Editing a nanobody against a Tol-Pal thioesterase

The target is the Tol-Pal system-associated acyl-CoA thioesterase from Gammaproteobacteria: MFRWPISVYYEDTDASGVVYHSNYLNFFERARTEWLKAIGVKQTALLADDLAFVVKKAELNFCRAARFEQNLIVETVVIDLKKASLMFEQKLIDEQGVIYCEAKVLVACISLSRMRPRAIPQNIVQEFKVGS

The starting binder is a nanobody of 124 residues: QVQLVESGGGLVQAGDSLTLSCAASGRTRSIFLMGWFRQHPGKEREFVASIFWKSGITYYADSVKGRFTISRDDVKNMVYLQMNSLKPEDTAVYYCAAIEGPMYSTKASEYDYWGQGTQVTVSS

The site combines strand residues near the target's N-terminus, F2 through P5, with a stretch of helix carrying K37, A38 and I39. The binder's CDR3 loop lies along the strand, its CDR2 loop mostly meets the helix, and F32 in CDR1 touches both. Salt bridges join binder K54 to target E127, binder K107 to target E95, and binder E110 to target R3. Residues are numbered sequentially along each chain, not by an antibody scheme.

All the structures here, and the effects judged from their interfaces, are computed rather than measured. Each design is made from the running best and compared with it, beginning with the starting binder.

If F to E at position 52 is applied to the binder, predicted binding goes down sharply. F52, in CDR2, rests against A38 on the target's helix. An alanine side chain offers only a methyl group, which suits a nonpolar ring but cannot compensate a carboxylate for the water it sheds. That mismatch may be why the variant has no reliable placement on the target. F52 stays.

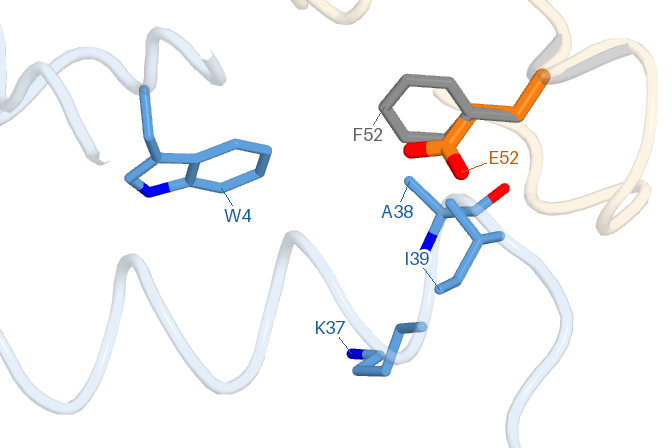
F to E at binder position 52, laid onto the earlier design's pose, with the old side chain gray, the new one orange and target W4, K37, A38 and I39 blue. Dashes in these pictures mark polar contacts in a single prediction; a bond that most other predictions lack is treated as absent in the text.

The modelled interface after S to N at binder position 55 is plausibly much less stable. S55 also sits against target A38, and with asparagine there the prediction cannot settle on a bound arrangement. Both side chains are polar, so size or shape is the likelier problem: an amide may not fit where CDR2 comes close to the helix. The serine is kept.

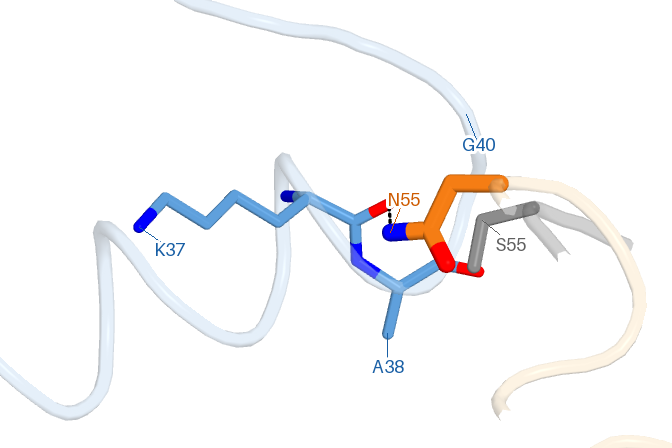
S to N at binder position 55, beside target K37, A38 and G40.

The binder is altered by Y to G at position 104, and its predicted grip is greatly loosened. Y104, in CDR3, makes a backbone-to-backbone hydrogen bond with target R3 and lies against target W4 and P5. Glycine could still make that bond in principle, but it removes the ring and makes the loop more flexible. Either loss could explain why the binder's position becomes uncertain, and the edit is dropped.

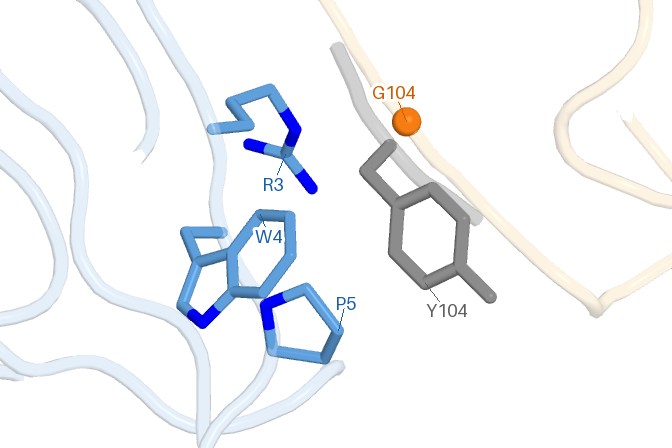
Y to G at binder position 104, laid onto the earlier design's pose, with target R3, W4 and P5.

Two edits are made to the binder: I to L at position 57 and E to Y at position 110. The predicted outcome for binding is an improvement. L57 leans on target K37 just as I57 did, presumably using the lysine's hydrocarbon stem. Position 110 changes partners, giving up a salt bridge with target R3 to bring a tyrosine against the nonpolar target I73.

Elsewhere, binder S55 gains a hydrogen bond to the backbone of target A38, while binder F32 loses touch with target I39. An exposed salt bridge competes with water, so trading it for packing could pay, but neither edit is tested alone and neither can take the credit. Both are carried forward in the new running best.

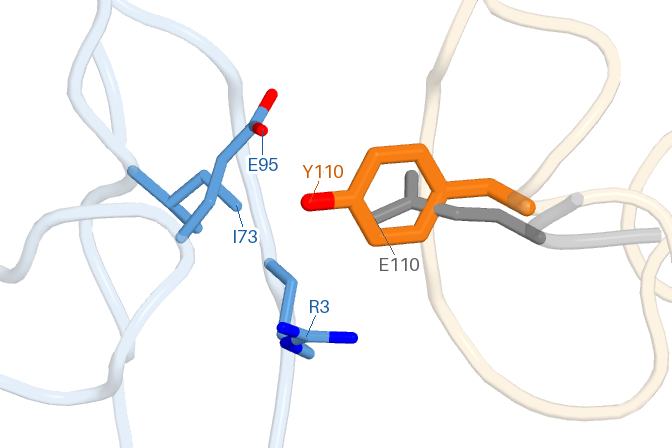
E to Y at binder position 110, with target R3, I73 and E95.

With P to V at position 102, the design is predicted to underperform the running best by a wide margin. Binder P102 nestles against target M1 and F2, and its backbone hydrogen-bonds to that of target R3. Valine is similarly small and nonpolar, yet it yields no dependable model of the complex. Proline's ring restricts the backbone, which may hold CDR3 in the shape needed to pair with the strand. P102 remains.

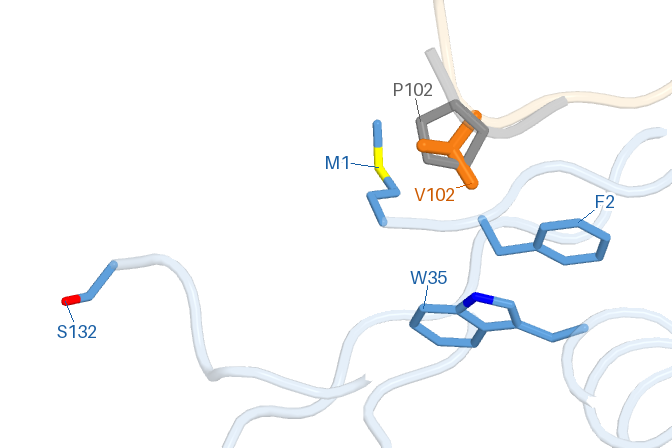
P to V at binder position 102, with target M1, F2, W35 and S132.

If the binder takes Y to N at position 104, binding is expected to fall steeply. Asparagine can form hydrogen bonds, but it is short and polar, a poor substitute for the broad face that tyrosine presents to target W4 and P5. The variant cannot be placed with confidence, so whether the backbone bond to target R3 survives is unknown. The running best is unchanged.

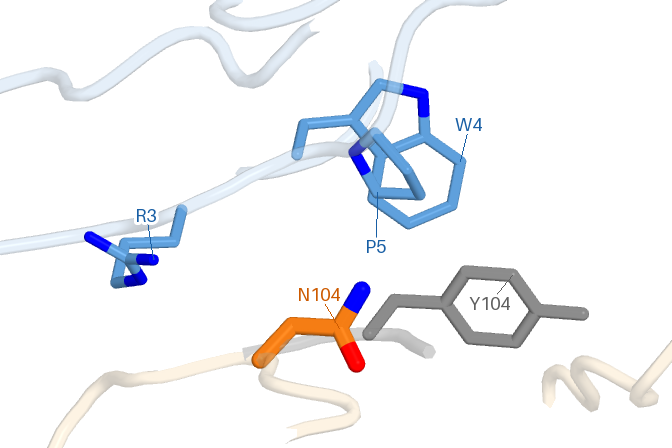
Y to N at binder position 104, near target R3, W4 and P5.

After K to W at position 54 and Y to F at position 110, the computed interface is plausibly far less stable, and no clear binding geometry emerges. Binder K54 forms a salt bridge with target E127, which a bulky, neutral tryptophan cannot keep. Phenylalanine retains the ring that binder Y110 sets against target I73 and loses only the hydroxyl. The first edit is chemically the more drastic, but their effects cannot be separated. Both are discarded.

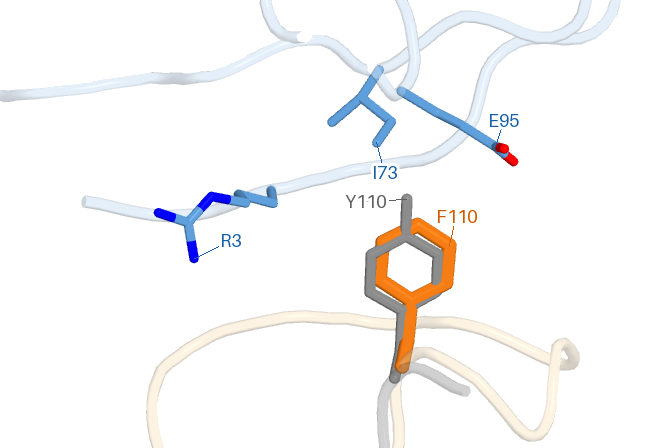
Y to F at binder position 110, with target R3, I73 and E95.

The binder is altered by P to V at position 102 and Y to D at position 110. Its modelled hold on the target is thereby much weakened, leaving no trustworthy pose. Valine again removes the proline that meets target M1 and F2, and aspartate puts a charge where a ring touched target I73. Since the valine edit causes a large drop by itself, this design says little about aspartate, except that it brings no rescue. Neither edit is kept.

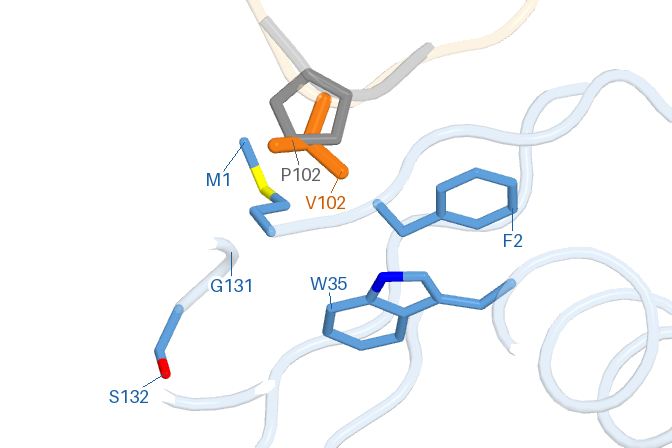
P to V at binder position 102, among target M1, F2, W35, G131 and S132.

A pair of edits is made to the binder: Y to M at position 59 and Y to D at position 110. The computed outcome is a steep decline, with the binder's placement unresolved. Binder Y59, in CDR2, lies against target W4, and Y110 against target I73, so both contacts lose an aromatic ring at once. Flexible methionine may fit the tryptophan less well, or aspartate may sit badly by the isoleucine, or both. The tyrosines stay.

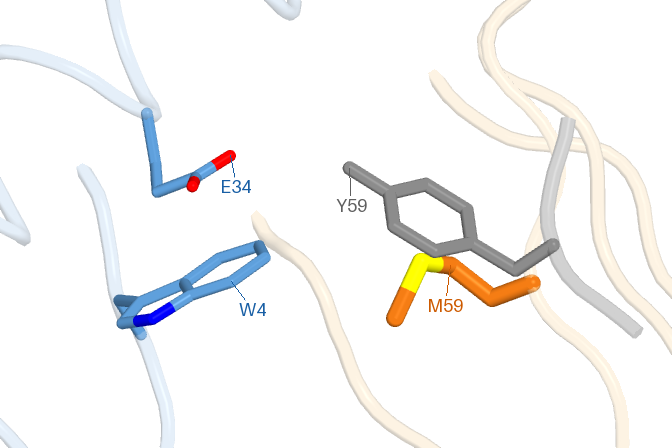
Y to M at binder position 59, with target W4 and E34.

A design with F to L at position 32 and Y to K at position 110 falls far short of the running best in the prediction. Binder F32 spans target F2 on the strand and A38 on the helix. Leucine is still hydrophobic but lacks the flat ring, while lysine brings a charge to the position facing target I73. With no reliable complex to inspect, either could be responsible, and both are set aside.

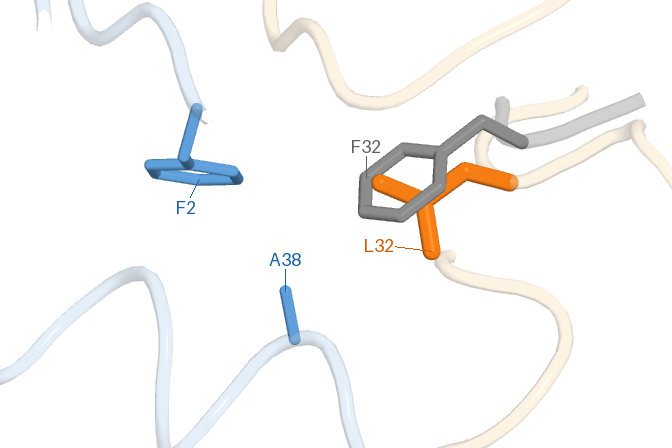
F to L at binder position 32, with target F2 and A38.

If Y to N at position 59 and Y to F at position 104 are applied together, predicted binding goes down a long way. Asparagine offers target W4 much less surface than binder Y59 does. Phenylalanine preserves the ring that meets target W4 and P5, so it looks like the milder edit. The bound arrangement is uncertain, however, and the pairing leaves open whether the hydroxyl of Y104 matters. Neither edit goes forward.

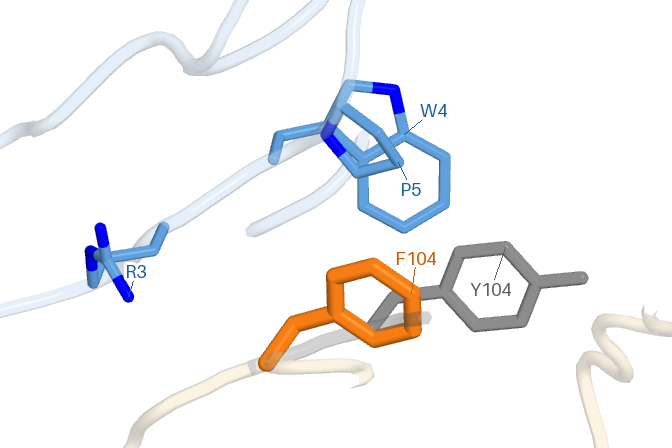
Y to F at binder position 104, with target R3, W4 and P5.

The predicted interface after Y to L at position 104 and Y to K at position 110 is plausibly much less stable. CDR3 loses the ring beside target W4 and P5 as well as the one beside target I73, and the binder finds no convincing seat. Branched leucine may be unable to mimic a flat ring, though the lysine, present in another poor design too, could equally be the cause. The running best stands.

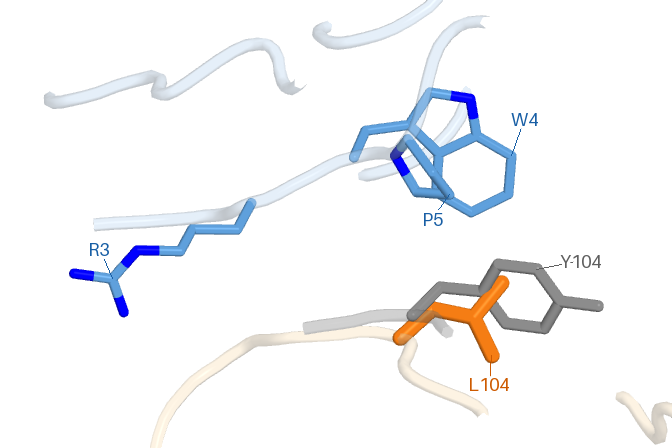
Y to L at binder position 104, beside target R3, W4 and P5.

The binder is altered by F to I at position 32, and its expected grip is severely loosened. This time the position changes alone, and that is enough to leave the pose in doubt. Isoleucine is strongly hydrophobic, but it is shorter than phenylalanine and branches next to the backbone. Touching both target F2 and A38 therefore seems to depend on reach and shape as well as nonpolar character. F32 is retained.

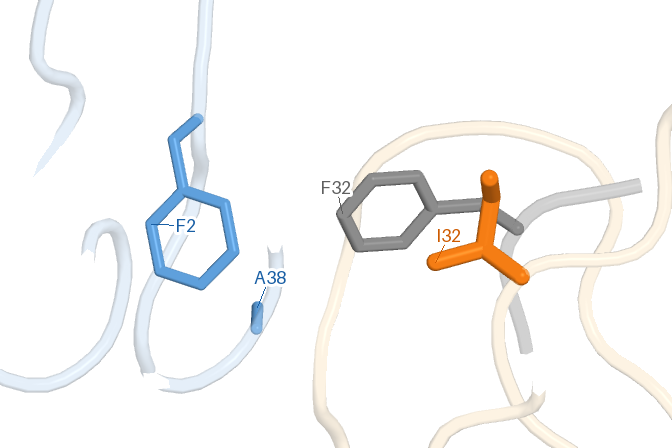
F to I at binder position 32, with target F2 and A38.

One edit is made to the binder: F to Y at position 52. The outcome for predicted binding is an improvement. Y52 rests on target A38 as F52 did, so the aromatic contact is preserved. The added hydroxyl might suit a partly exposed edge of the interface, but the contacts at this position do not explain the gain. This design becomes the running best, carrying Y52 along with L57 and Y110.

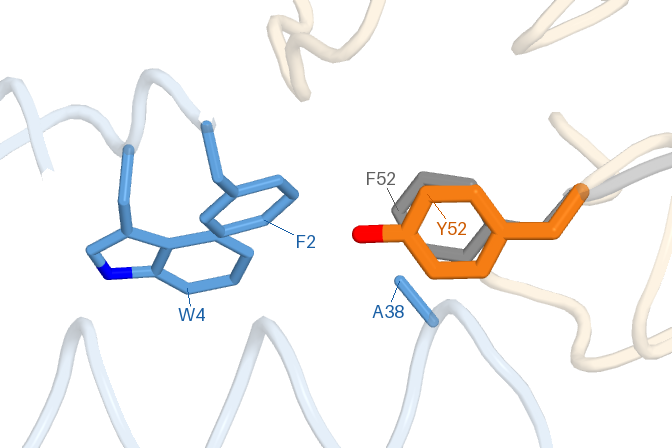
F to Y at binder position 52, with target F2, W4 and A38.

With Y to I at position 52 and L to W at position 57, the design is computed to underperform the running best heavily. The binder side chain on target A38 loses its ring, while the one on target K37 becomes much bulkier. A gap at the first position or crowding at the second could unseat CDR2 from the helix, but there is no credible pose to tell them apart. Y52 and L57 stay.

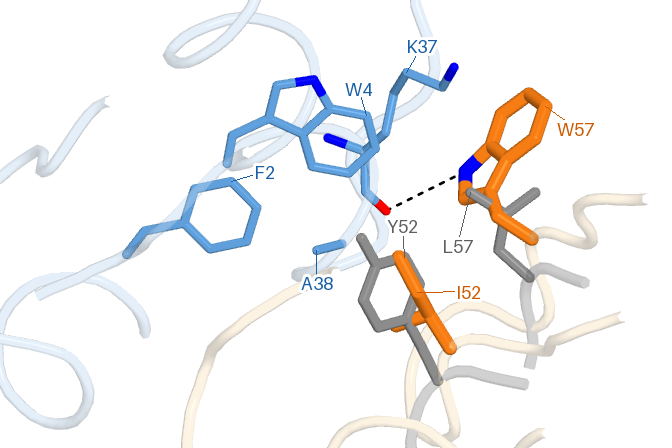
Y to I at binder position 52 and L to W at position 57, with target F2, W4, K37 and A38.

If Y to R at position 59 is applied to the binder, predicted binding goes up. In the running best, binder Y59 now hydrogen-bonds to target E34, whereas earlier it lay against target W4. Arginine engages both, forming a salt bridge with E34 and packing against W4, as suits a long side chain with a flat, positive tip. It also comes close to the positive target K37, a repulsion that the gains apparently outweigh. R59 joins the running best.

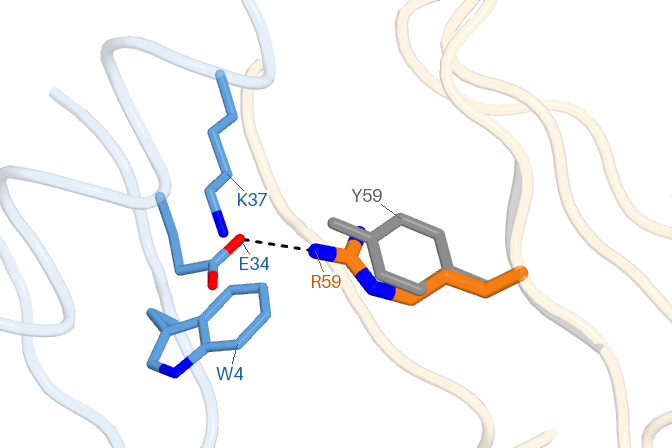
Y to R at binder position 59, with target W4, E34 and K37.

The modelled interface after F to E at binder position 32 is plausibly far less stable. The ring's partners, target F2 and A38, both have nonpolar side chains and offer nothing to balance a negative charge. Glutamate probably loses the fit, as isoleucine seems to, and adds the cost of burying a carboxylate. No well-defined complex is predicted, and the edit is dropped.

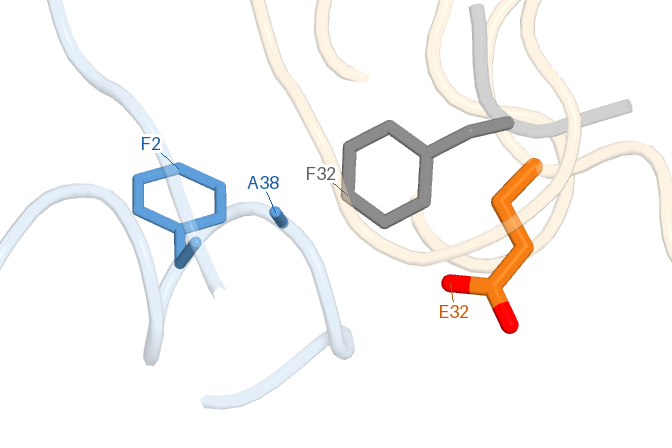
F to E at binder position 32, with target F2 and A38.

The binder is altered by Y to M at position 104. Its predicted grip is thereby much loosened, and its position on the target becomes unclear. Methionine is sizeable and nonpolar, but flexible. Taken with glycine and asparagine, it suggests that target W4 and P5 favor a rigid, flat partner, which may also steady the backbone bond to target R3. Y104 is kept.

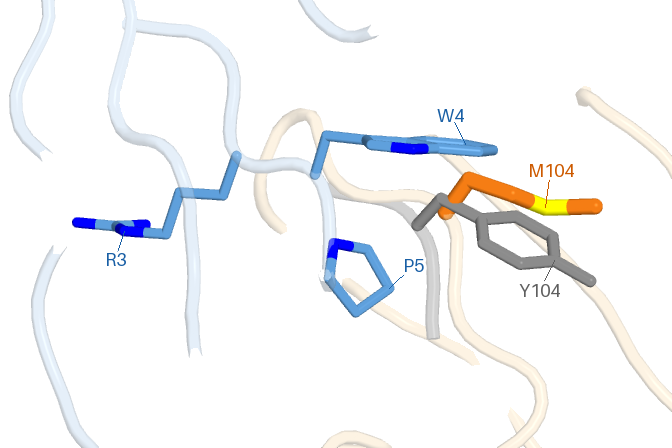
Y to M at binder position 104, with target R3, W4 and P5.

The best design overall carries F to Y at position 52, I to L at position 57, Y to R at position 59 and E to Y at position 110. It is predicted to be far better than the starting binder, though confidence in its modelled interface is only moderate.

Its sequence is: QVQLVESGGGLVQAGDSLTLSCAASGRTRSIFLMGWFRQHPGKEREFVASIYWKSGLTRYADSVKGRFTISRDDVKNMVYLQMNSLKPEDTAVYYCAAIEGPMYSTKASYYDYWGQGTQVTVSS

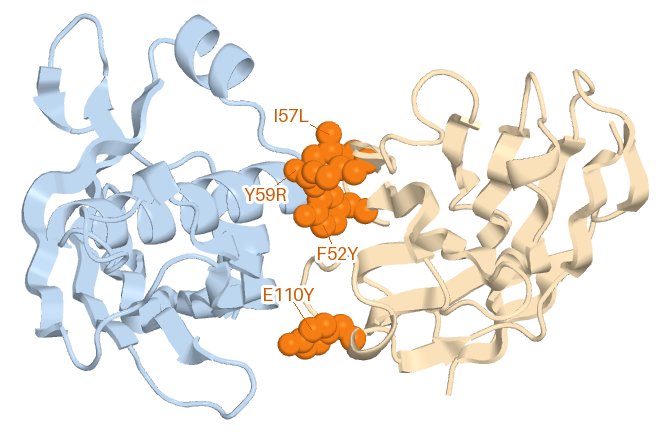
The whole final complex, with the target pale blue, the binder pale orange and the side chains that differ from the start as orange spheres.

Along this target's N-terminal strand, the predictions favor a CDR3 that pairs backbone to backbone with target R3, with proline at binder position 102 against target M1 and F2, and tyrosine at 104 against target W4 and P5. Valine at 102 fares poorly, as do glycine, asparagine and methionine at 104. Between strand and helix, they favor phenylalanine at binder position 32, reaching target F2 and A38.

On the helix, they favor an aromatic ring at binder position 52, tyrosine over phenylalanine, and a small serine at 55 that can hydrogen-bond to the backbone of target A38. Arginine at 59 serves both target E34 and W4. Leucine at 57 on target K37 and tyrosine at 110 on target I73 are supported as a pair. The salt bridges from binder K54 to target E127 and binder K107 to target E95 persist, as does the contact of binder M103 with target R3, though none is tested in isolation.

The predictions argue against negative charge at binder positions 32 and 52, extra bulk at 55, and treating hydrophobic side chains as interchangeable at 32, 102 and 104. They favor keeping the rings that fit the target's nonpolar patches, and adding charge where an opposite charge is within reach.